Side-chain changes in a minibinder against an HTH luxR-type domain-containing protein

A leucine lying just ahead of a proline, in a helical stretch of the target, marked the middle of the site examined here. The target was an HTH luxR-type domain-containing protein, possibly represented by a single domain, and the binder was a helical minibinder of 83 residues. All structures and all shifts in binding came from computation, not experiment.

Target sequence: MSMYSLLSDPVGLEGKLKALQAIDGELPAVVIVMNVEKDFVEYMSPRGLEQLNISLDALKAMGHGYYDTYFNPHDVADYLPKITAMLGSPIDKEVIVTFFQQVRLSPERDWVWHLGTTRVFMRNDAGIPTHVITCAVPIDPLHHVTSKVNRLLEENNFLRRNQHIFASLTKREKEILRLMALGLSASEIAEEVHISEKTAVTHRRNIKSKIGAQSGYDLTSFAQAFDLI

Starting binder sequence: MRRRRRRDREERLHELAELLARFRLAIIEGREPSPRDQRELARFARLSPGNPAAQRVVDGIESGDPDKVNPFAIRKAVLSFVR

Predicted complex (target, then binder):
Amino acid sequence: MSMYSLLSDPVGLEGKLKALQAIDGELPAVVIVMNVEKDFVEYMSPRGLEQLNISLDALKAMGHGYYDTYFNPHDVADYLPKITAMLGSPIDKEVIVTFFQQVRLSPERDWVWHLGTTRVFMRNDAGIPTHVITCAVPIDPLHHVTSKVNRLLEENNFLRRNQHIFASLTKREKEILRLMALGLSASEIAEEVHISEKTAVTHRRNIKSKIGAQSGYDLTSFAQAFDLI
Amino acid sequence: MRRRRRRDREERLHELAELLARFRLAIIEGREPSPRDQRELARFARLSPGNPAAQRVVDGIESGDPDKVNPFAIRKAVLSFVR
Repeated sequence: MSMYSLLSDPVGLEGKLKALQAIDGELPAVVIVMNVEKDFVEYMSPRGLEQLNISLDALKAMGHGYYDTYFNPHDVADYLPKITAMLGSPIDKEVIVTFFQQVRLSPERDWVWHLGTTRVFMRNDAGIPTHVITCAVPIDPLHHVTSKVNRLLEENNFLRRNQHIFASLTKREKEILRLMALGLSASEIAEEVHISEKTAVTHRRNIKSKIGAQSGYDLTSFAQAFDLI
Repeated sequence: MRRRRRRDREERLHELAELLARFRLAIIEGREPSPRDQRELARFARLSPGNPAAQRVVDGIESGDPDKVNPFAIRKAVLSFVR
């Protein structure tokens, strides 16, 4: 008996989808089955199809356009790597990936945060994933503000507020800021960039004042946000 | 801890998918990716000849066509290096 025959699913895709269809109306989530081998939506809960105002056949025909149509492109960098890593993992470990993404039911509607959980649903005889299943639920921002949502909002606001400050820093000031963020003392900075310690202290003070930094964490955060470290 | 081969591979897949997703977003927003990301893309592009899924994504990035760098294309390109 080969390892691959142990991984075969005797029910098959059609049988699994039939079972899903039988209970979907009672599930408190929109269920999506993606064909990751051929790049289309294999199944979506009827409630999800109704929300998107689309037939399953039309949704299947969109192929990769599904993600471009309904999902915020700013979120792709957050969830796609997790799903891709899951799909590239060996078959000997179940992995469930959780992610947040913004969904817009039509171009006229607002973005709504959703929590998605995804795992491999089917593998071929070679053990390669062919389908993934995702359960998606909308998130009430007042009850489910997560560290990830907060971090994304704070990061965007931070960059926007500080863009002119960063642009105002000279090459010398950016280099000194980098060294400050790495934890160098004024004397170590002075040695590194070949200036007096008095000048380094002055630069440090002026840089801290310009960026409004009150702590080493603030310095590190600023330097990281603008790719100095 | 040194060679958690499964974990190291997952990290590489994750990093590459994240890189390509950042390039797609830059295309959509009409902005230039960071110099670091440009260097990493150049490295990825050197590994892409003879790999149609990867080459399609590289071509899409170079042409500024987000449809060729869609999430499915990124996933397919990244996984082509482990399968």

In the starting model, the binder's first helix ran along the target from P73 to P90, while its fourth helix covered the central leucine, target L80, together with target Y67, T84 and L87. Each trial was made on, and compared with, the best design so far, here called the working design.

The first trial combined M1G and L13I, and predicted affinity for the target improved greatly. Binder residue 1 made no lasting contact in either form. In the first helix, L13 had rested against target A85, whereas I13 reached target T84 as well. Isoleucine branches closer to the backbone and may have fitted these small residues more snugly, although the two changes were never separated. Both were carried forward.

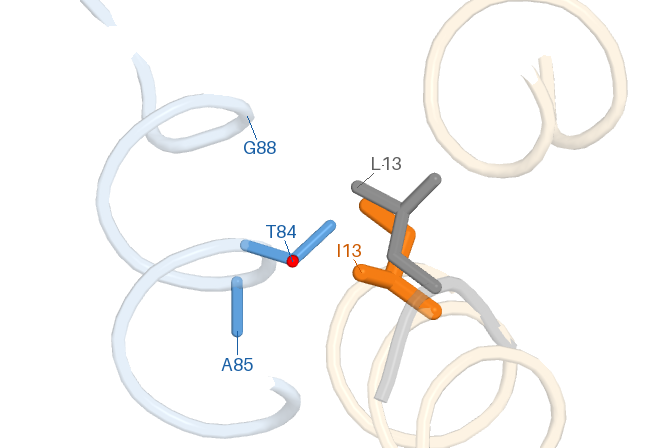
L13I beside target T84, A85 and G88, with the old side chain in gray, the new one in orange and target residues in blue. These views use one predicted model apiece and draw its polar contacts as dashes; some don't hold up in repeat predictions, and the text doesn't count them.

By the model's reckoning, the F72R variant of the second trial was a much weaker binder than the working design. From the fourth helix, F72 had by now settled against target M34, D39, H64 and Y67. Arginine kept only D39, and binder R75 also lost its contact with target V36. The nearby aspartate apparently offered too little to make up for removing a ring from a methionine and aromatic neighbours. F72 was retained.

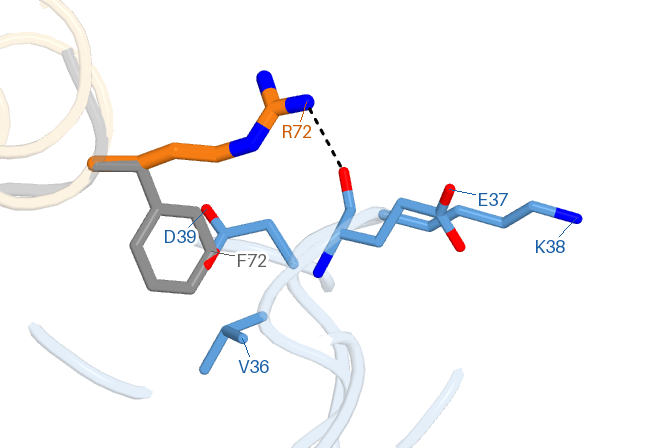
F72R near target V36, E37, K38 and D39, with the old binder laid onto the new pose.

With L79V in place in the third trial, predicted binding fell sharply. Binder L79, in the fourth helix, had lain against target T84 and L87, while valine met only target G88. Both side chains are hydrophobic, so the loss probably reflected the shorter reach and different shape of valine. The leucine stayed.

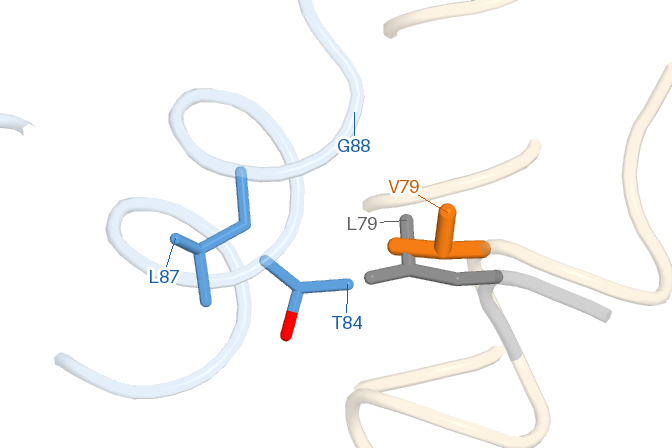
L79V with target T84, L87 and G88.

Upon P35A in the fourth trial, the modelled complex formed about as readily as before. This position in the binder's second helix had no persistent contact with the target as either proline or alanine. A salt bridge appeared elsewhere, between binder E10 and target K93, but brought no evident advantage, and the change was not adopted.

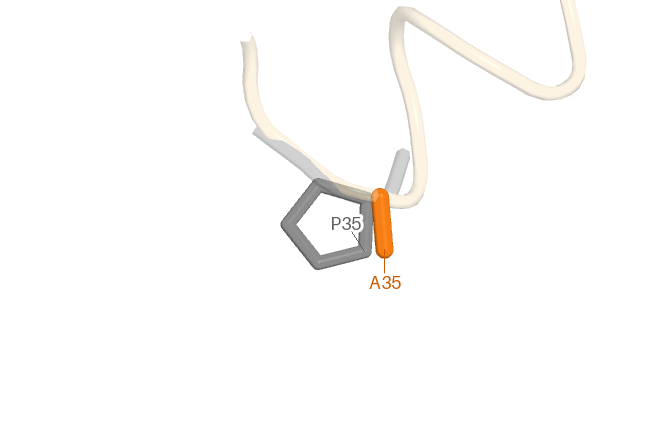
P35A, with no target residue close enough to be drawn.

The fifth trial paired R9Y with R24K, which seemed to hurt predicted binding badly. In the first helix, R9 had formed a hydrogen bond to the backbone of target G88, and R24 a salt bridge with target D68. The variant could not be placed reliably on the target, so its contacts were unknown. Lysine keeps the charge of arginine but not its broad hydrogen-bonding group, and tyrosine keeps neither. Either change could have been responsible, and both were dropped.

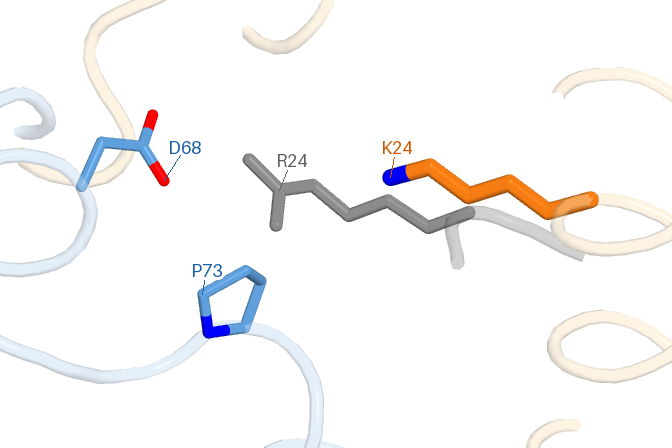
R24K near target D68 and P73, with the variant laid onto the earlier design's pose.

The sixth trial introduced R75M, and computed affinity improved. From the fourth helix, R75 had touched target V36, T84 and L87, with a hydrogen bond to the V36 backbone and a salt bridge to target D39. Methionine gave up those polar links and lay against target L80, T84 and L87. In addition, binder F72 gained target V36, and binder D67 gained target H64. A flexible nonpolar side chain plausibly suited this leucine-rich patch better than a charged group that is costly to take out of water. M75 joined the working design.

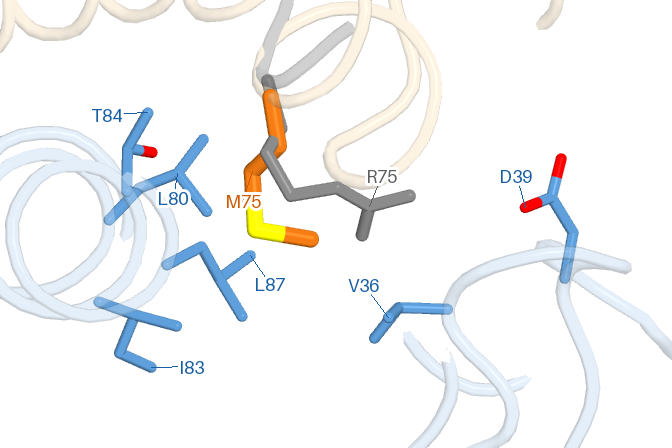
R75M among target V36, D39, L80, I83, T84 and L87.

In the seventh trial, the model rated the A21R variant a far weaker binder than the working design. Binder A21, in the first helix, had sat close against target V76 and A77. No dependable arrangement of the complex emerged with arginine, so the cause could only be inferred: a long, positively charged side chain may have been hard to accommodate against this nonpolar surface. Alanine was kept.

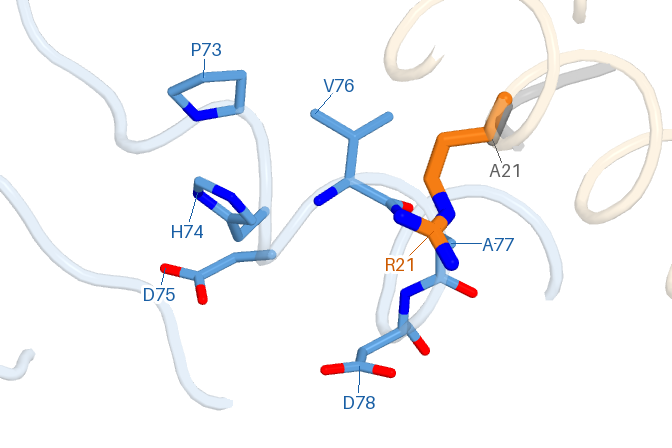
A21R beside target P73 to D78, with the variant laid onto the earlier design's pose.

The eighth trial put F72R into the design that now carried M75, and predicted binding fell steeply. F72 had contacted target M34, V36, D39, H64 and Y67. Arginine held on to V36 and D39 and added a hydrogen bond to the V36 backbone, but let go of the rest. Binder K76 also lost its hydrogen bond to the backbone of target E37 and its salt bridge with target D39, and binder R6 left target P90. As in the second trial, arginine appeared to be a poor substitute for aromatic packing, and it was discarded.

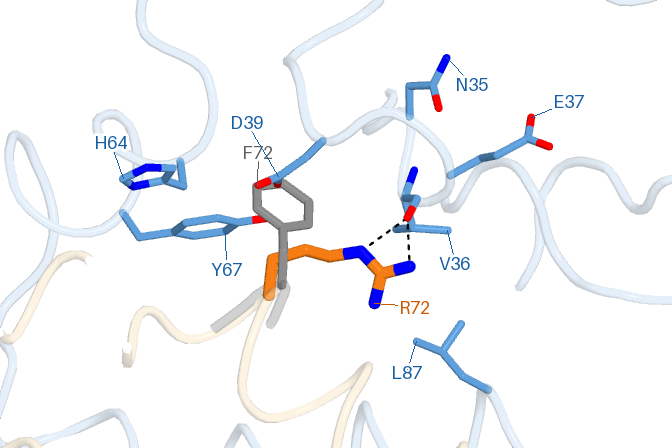
F72R with target N35, V36, E37, D39, H64, Y67 and L87.

Upon D67Y and F72N together in the ninth trial, the complex was predicted to form much less readily. Binder D67, in the loop before the fourth helix, had touched target H64 and lain near the like charge of target D68. Tyrosine would remove that repulsion, but asparagine took away the ring at binder position 72, and the variant had no trustworthy placement. Loss of the ring was the likelier cause in view of the F72R trials, though D67Y was never tested alone. Neither change was kept.

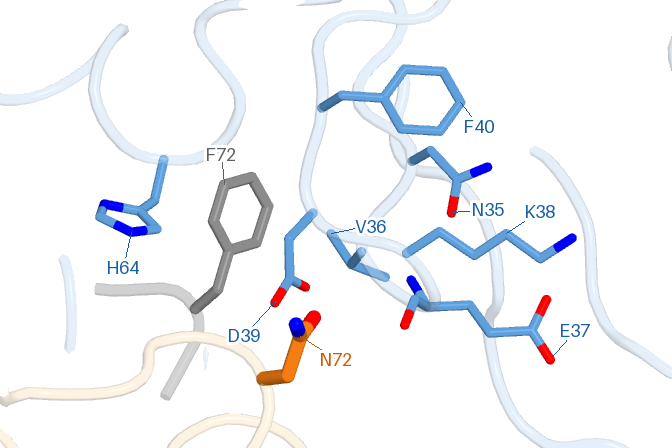
F72N near target N35 to F40 and H64, with the variant laid onto the earlier design's pose.

R6M, in the tenth trial, seemed not to matter for predicted binding. Early in the first helix, R6 had leaned on target P90 and paired with target D92, while sitting close to the positive charge of target K93. Methionine preserved only the P90 contact. Losing an attraction and a repulsion together may have roughly balanced out, and R6 remained.

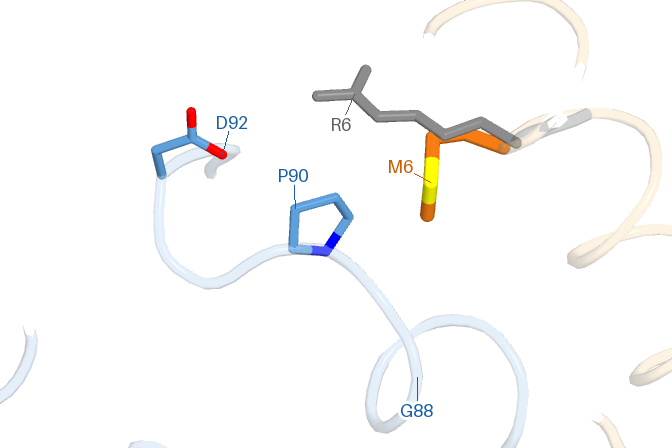
R6M with target G88, P90 and D92.

The eleventh trial combined R6N and K76Y, and modelled affinity worsened. Binder N6 only grazed target P90 and lacked the salt bridge with target D92. In the fourth helix, K76 had contacted target E37, bonded to its backbone and formed a salt bridge with target D39. Tyrosine lay against target V36, E37 and D39, with hydrogen bonds to D39 and to the V36 and E37 backbones. Binder D67 meanwhile lost target H64. The new contacts may have been outweighed by the lost charge pairs or the looser fit at P90, but the two changes could not be judged separately. Both were set aside.

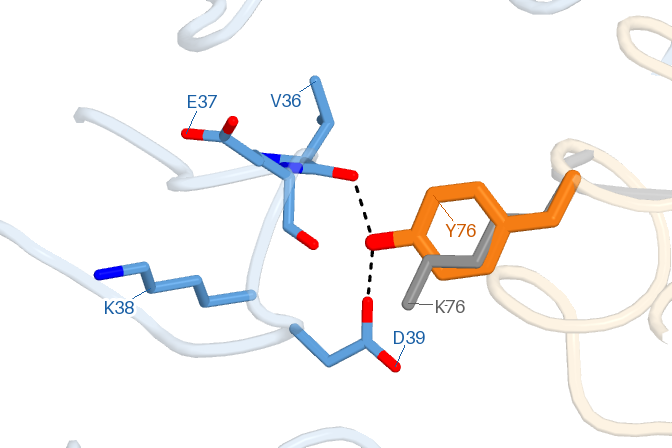
K76Y near target V36, E37, K38 and D39, with the old binder laid onto the new pose.

By the model's estimate, the E29Q variant of the twelfth trial was about as good a binder as the working design. At the far end of the first helix, glutamate and glutamine each formed a hydrogen bond to target H74. This suggested that, at this side-chain length, the negative charge added little. The change was not taken up.

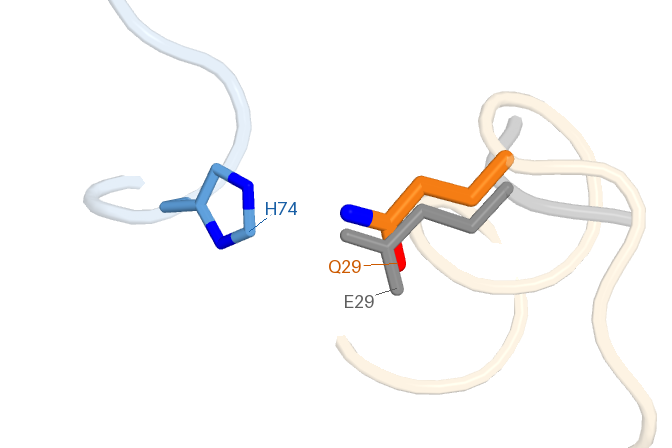
E29Q beside target H74.

With E29D in place in the thirteenth trial, predicted binding rose. Aspartate kept the hydrogen bond to target H74, so the local contact did not explain the gain. Further along the helix, binder E10 acquired a hydrogen bond to target S89 and a salt bridge with target K93, binder H14 gained target K82, and binder A21 lost target V76. The shorter side chain may have let the helix seat a little differently. D29 was carried forward.

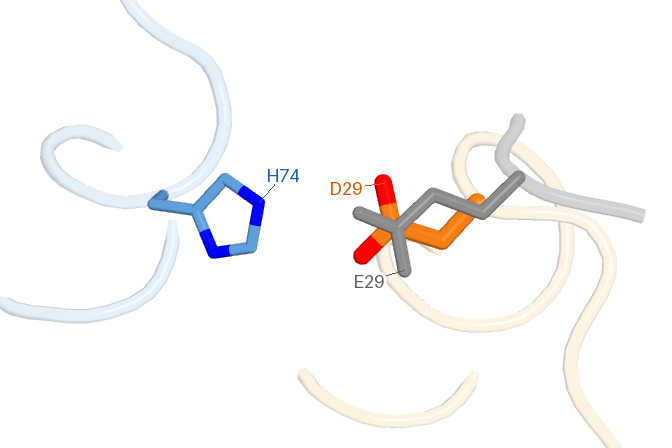
E29D beside target H74.

Upon H14E and A21M in the fourteenth trial, the computed complex formed about as readily as with the working design. Both positions lay in the first helix. H14 had rested on target P81 and K82, and glutamate kept P81 while forming a salt bridge with K82. A21 had touched only target A77, whereas methionine spread over target V76, A77, L80 and P81. Binder L25 gained target A77, but binder M75 lost target L87. The added contacts brought no net benefit, and the changes may have offset each other. That methionine fitted suggested size alone did not explain the A21R result. Neither change was retained.

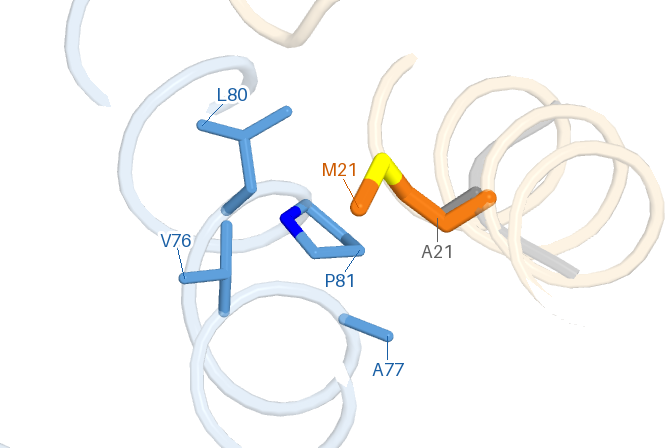
A21M with target V76, A77, L80 and P81.

E10A, in the fifteenth trial, appeared to make little difference to predicted binding. Alanine gave up the links from this first-helix position to target S89 and K93 and merely brushed target A85. Polar pairs at the edge of an interface compete with water and often contribute little, which agreed with the fourth trial and made these links an unlikely source of the gain from E29D. E10 was left in place.

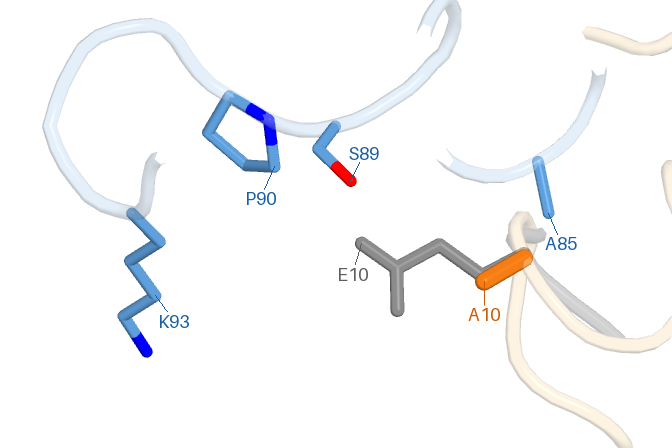
E10A with target A85, S89, P90 and K93.

The best design overall came from the thirteenth trial and carried M1G, L13I, E29D and R75M. It was predicted to bind far better than the starting design, and its interface was modelled with confidence.

Final binder sequence: GRRRRRRDREERIHELAELLARFRLAIIDGREPSPRDQRELARFARLSPGNPAAQRVVDGIESGDPDKVNPFAIMKAVLSFVR

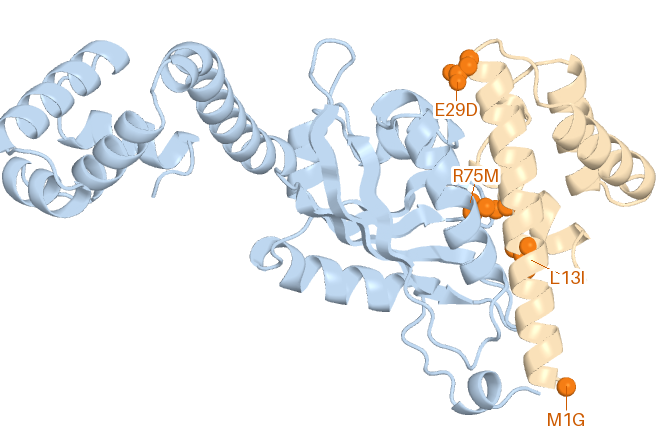
The whole final complex, with the target in pale blue, the binder in pale orange and the side chains that differ from the start as orange spheres.

Taken together, the predictions favored a binder whose fourth helix presented well-fitted hydrophobic side chains: phenylalanine at 72 against target M34, V36, H64 and Y67, methionine at 75 over target L80, T84 and L87, and leucine at 79 reaching target T84 and L87. On the first helix they favored isoleucine at 13, tested only alongside M1G, and a short aspartate at 29 facing target H74. Binder R9, R24 and K76, which engaged target G88, D68 and D39 respectively, appeared worth preserving, although each was changed only as part of a pair. The salt bridges from binder positions 6 and 10 seemed dispensable, and position 21 accepted alanine or, alongside H14E, methionine. The predictions argued against arginine at binder positions 21, 72 and 75, against shortening L79 to valine, and more generally against trading nonpolar packing for polar contacts.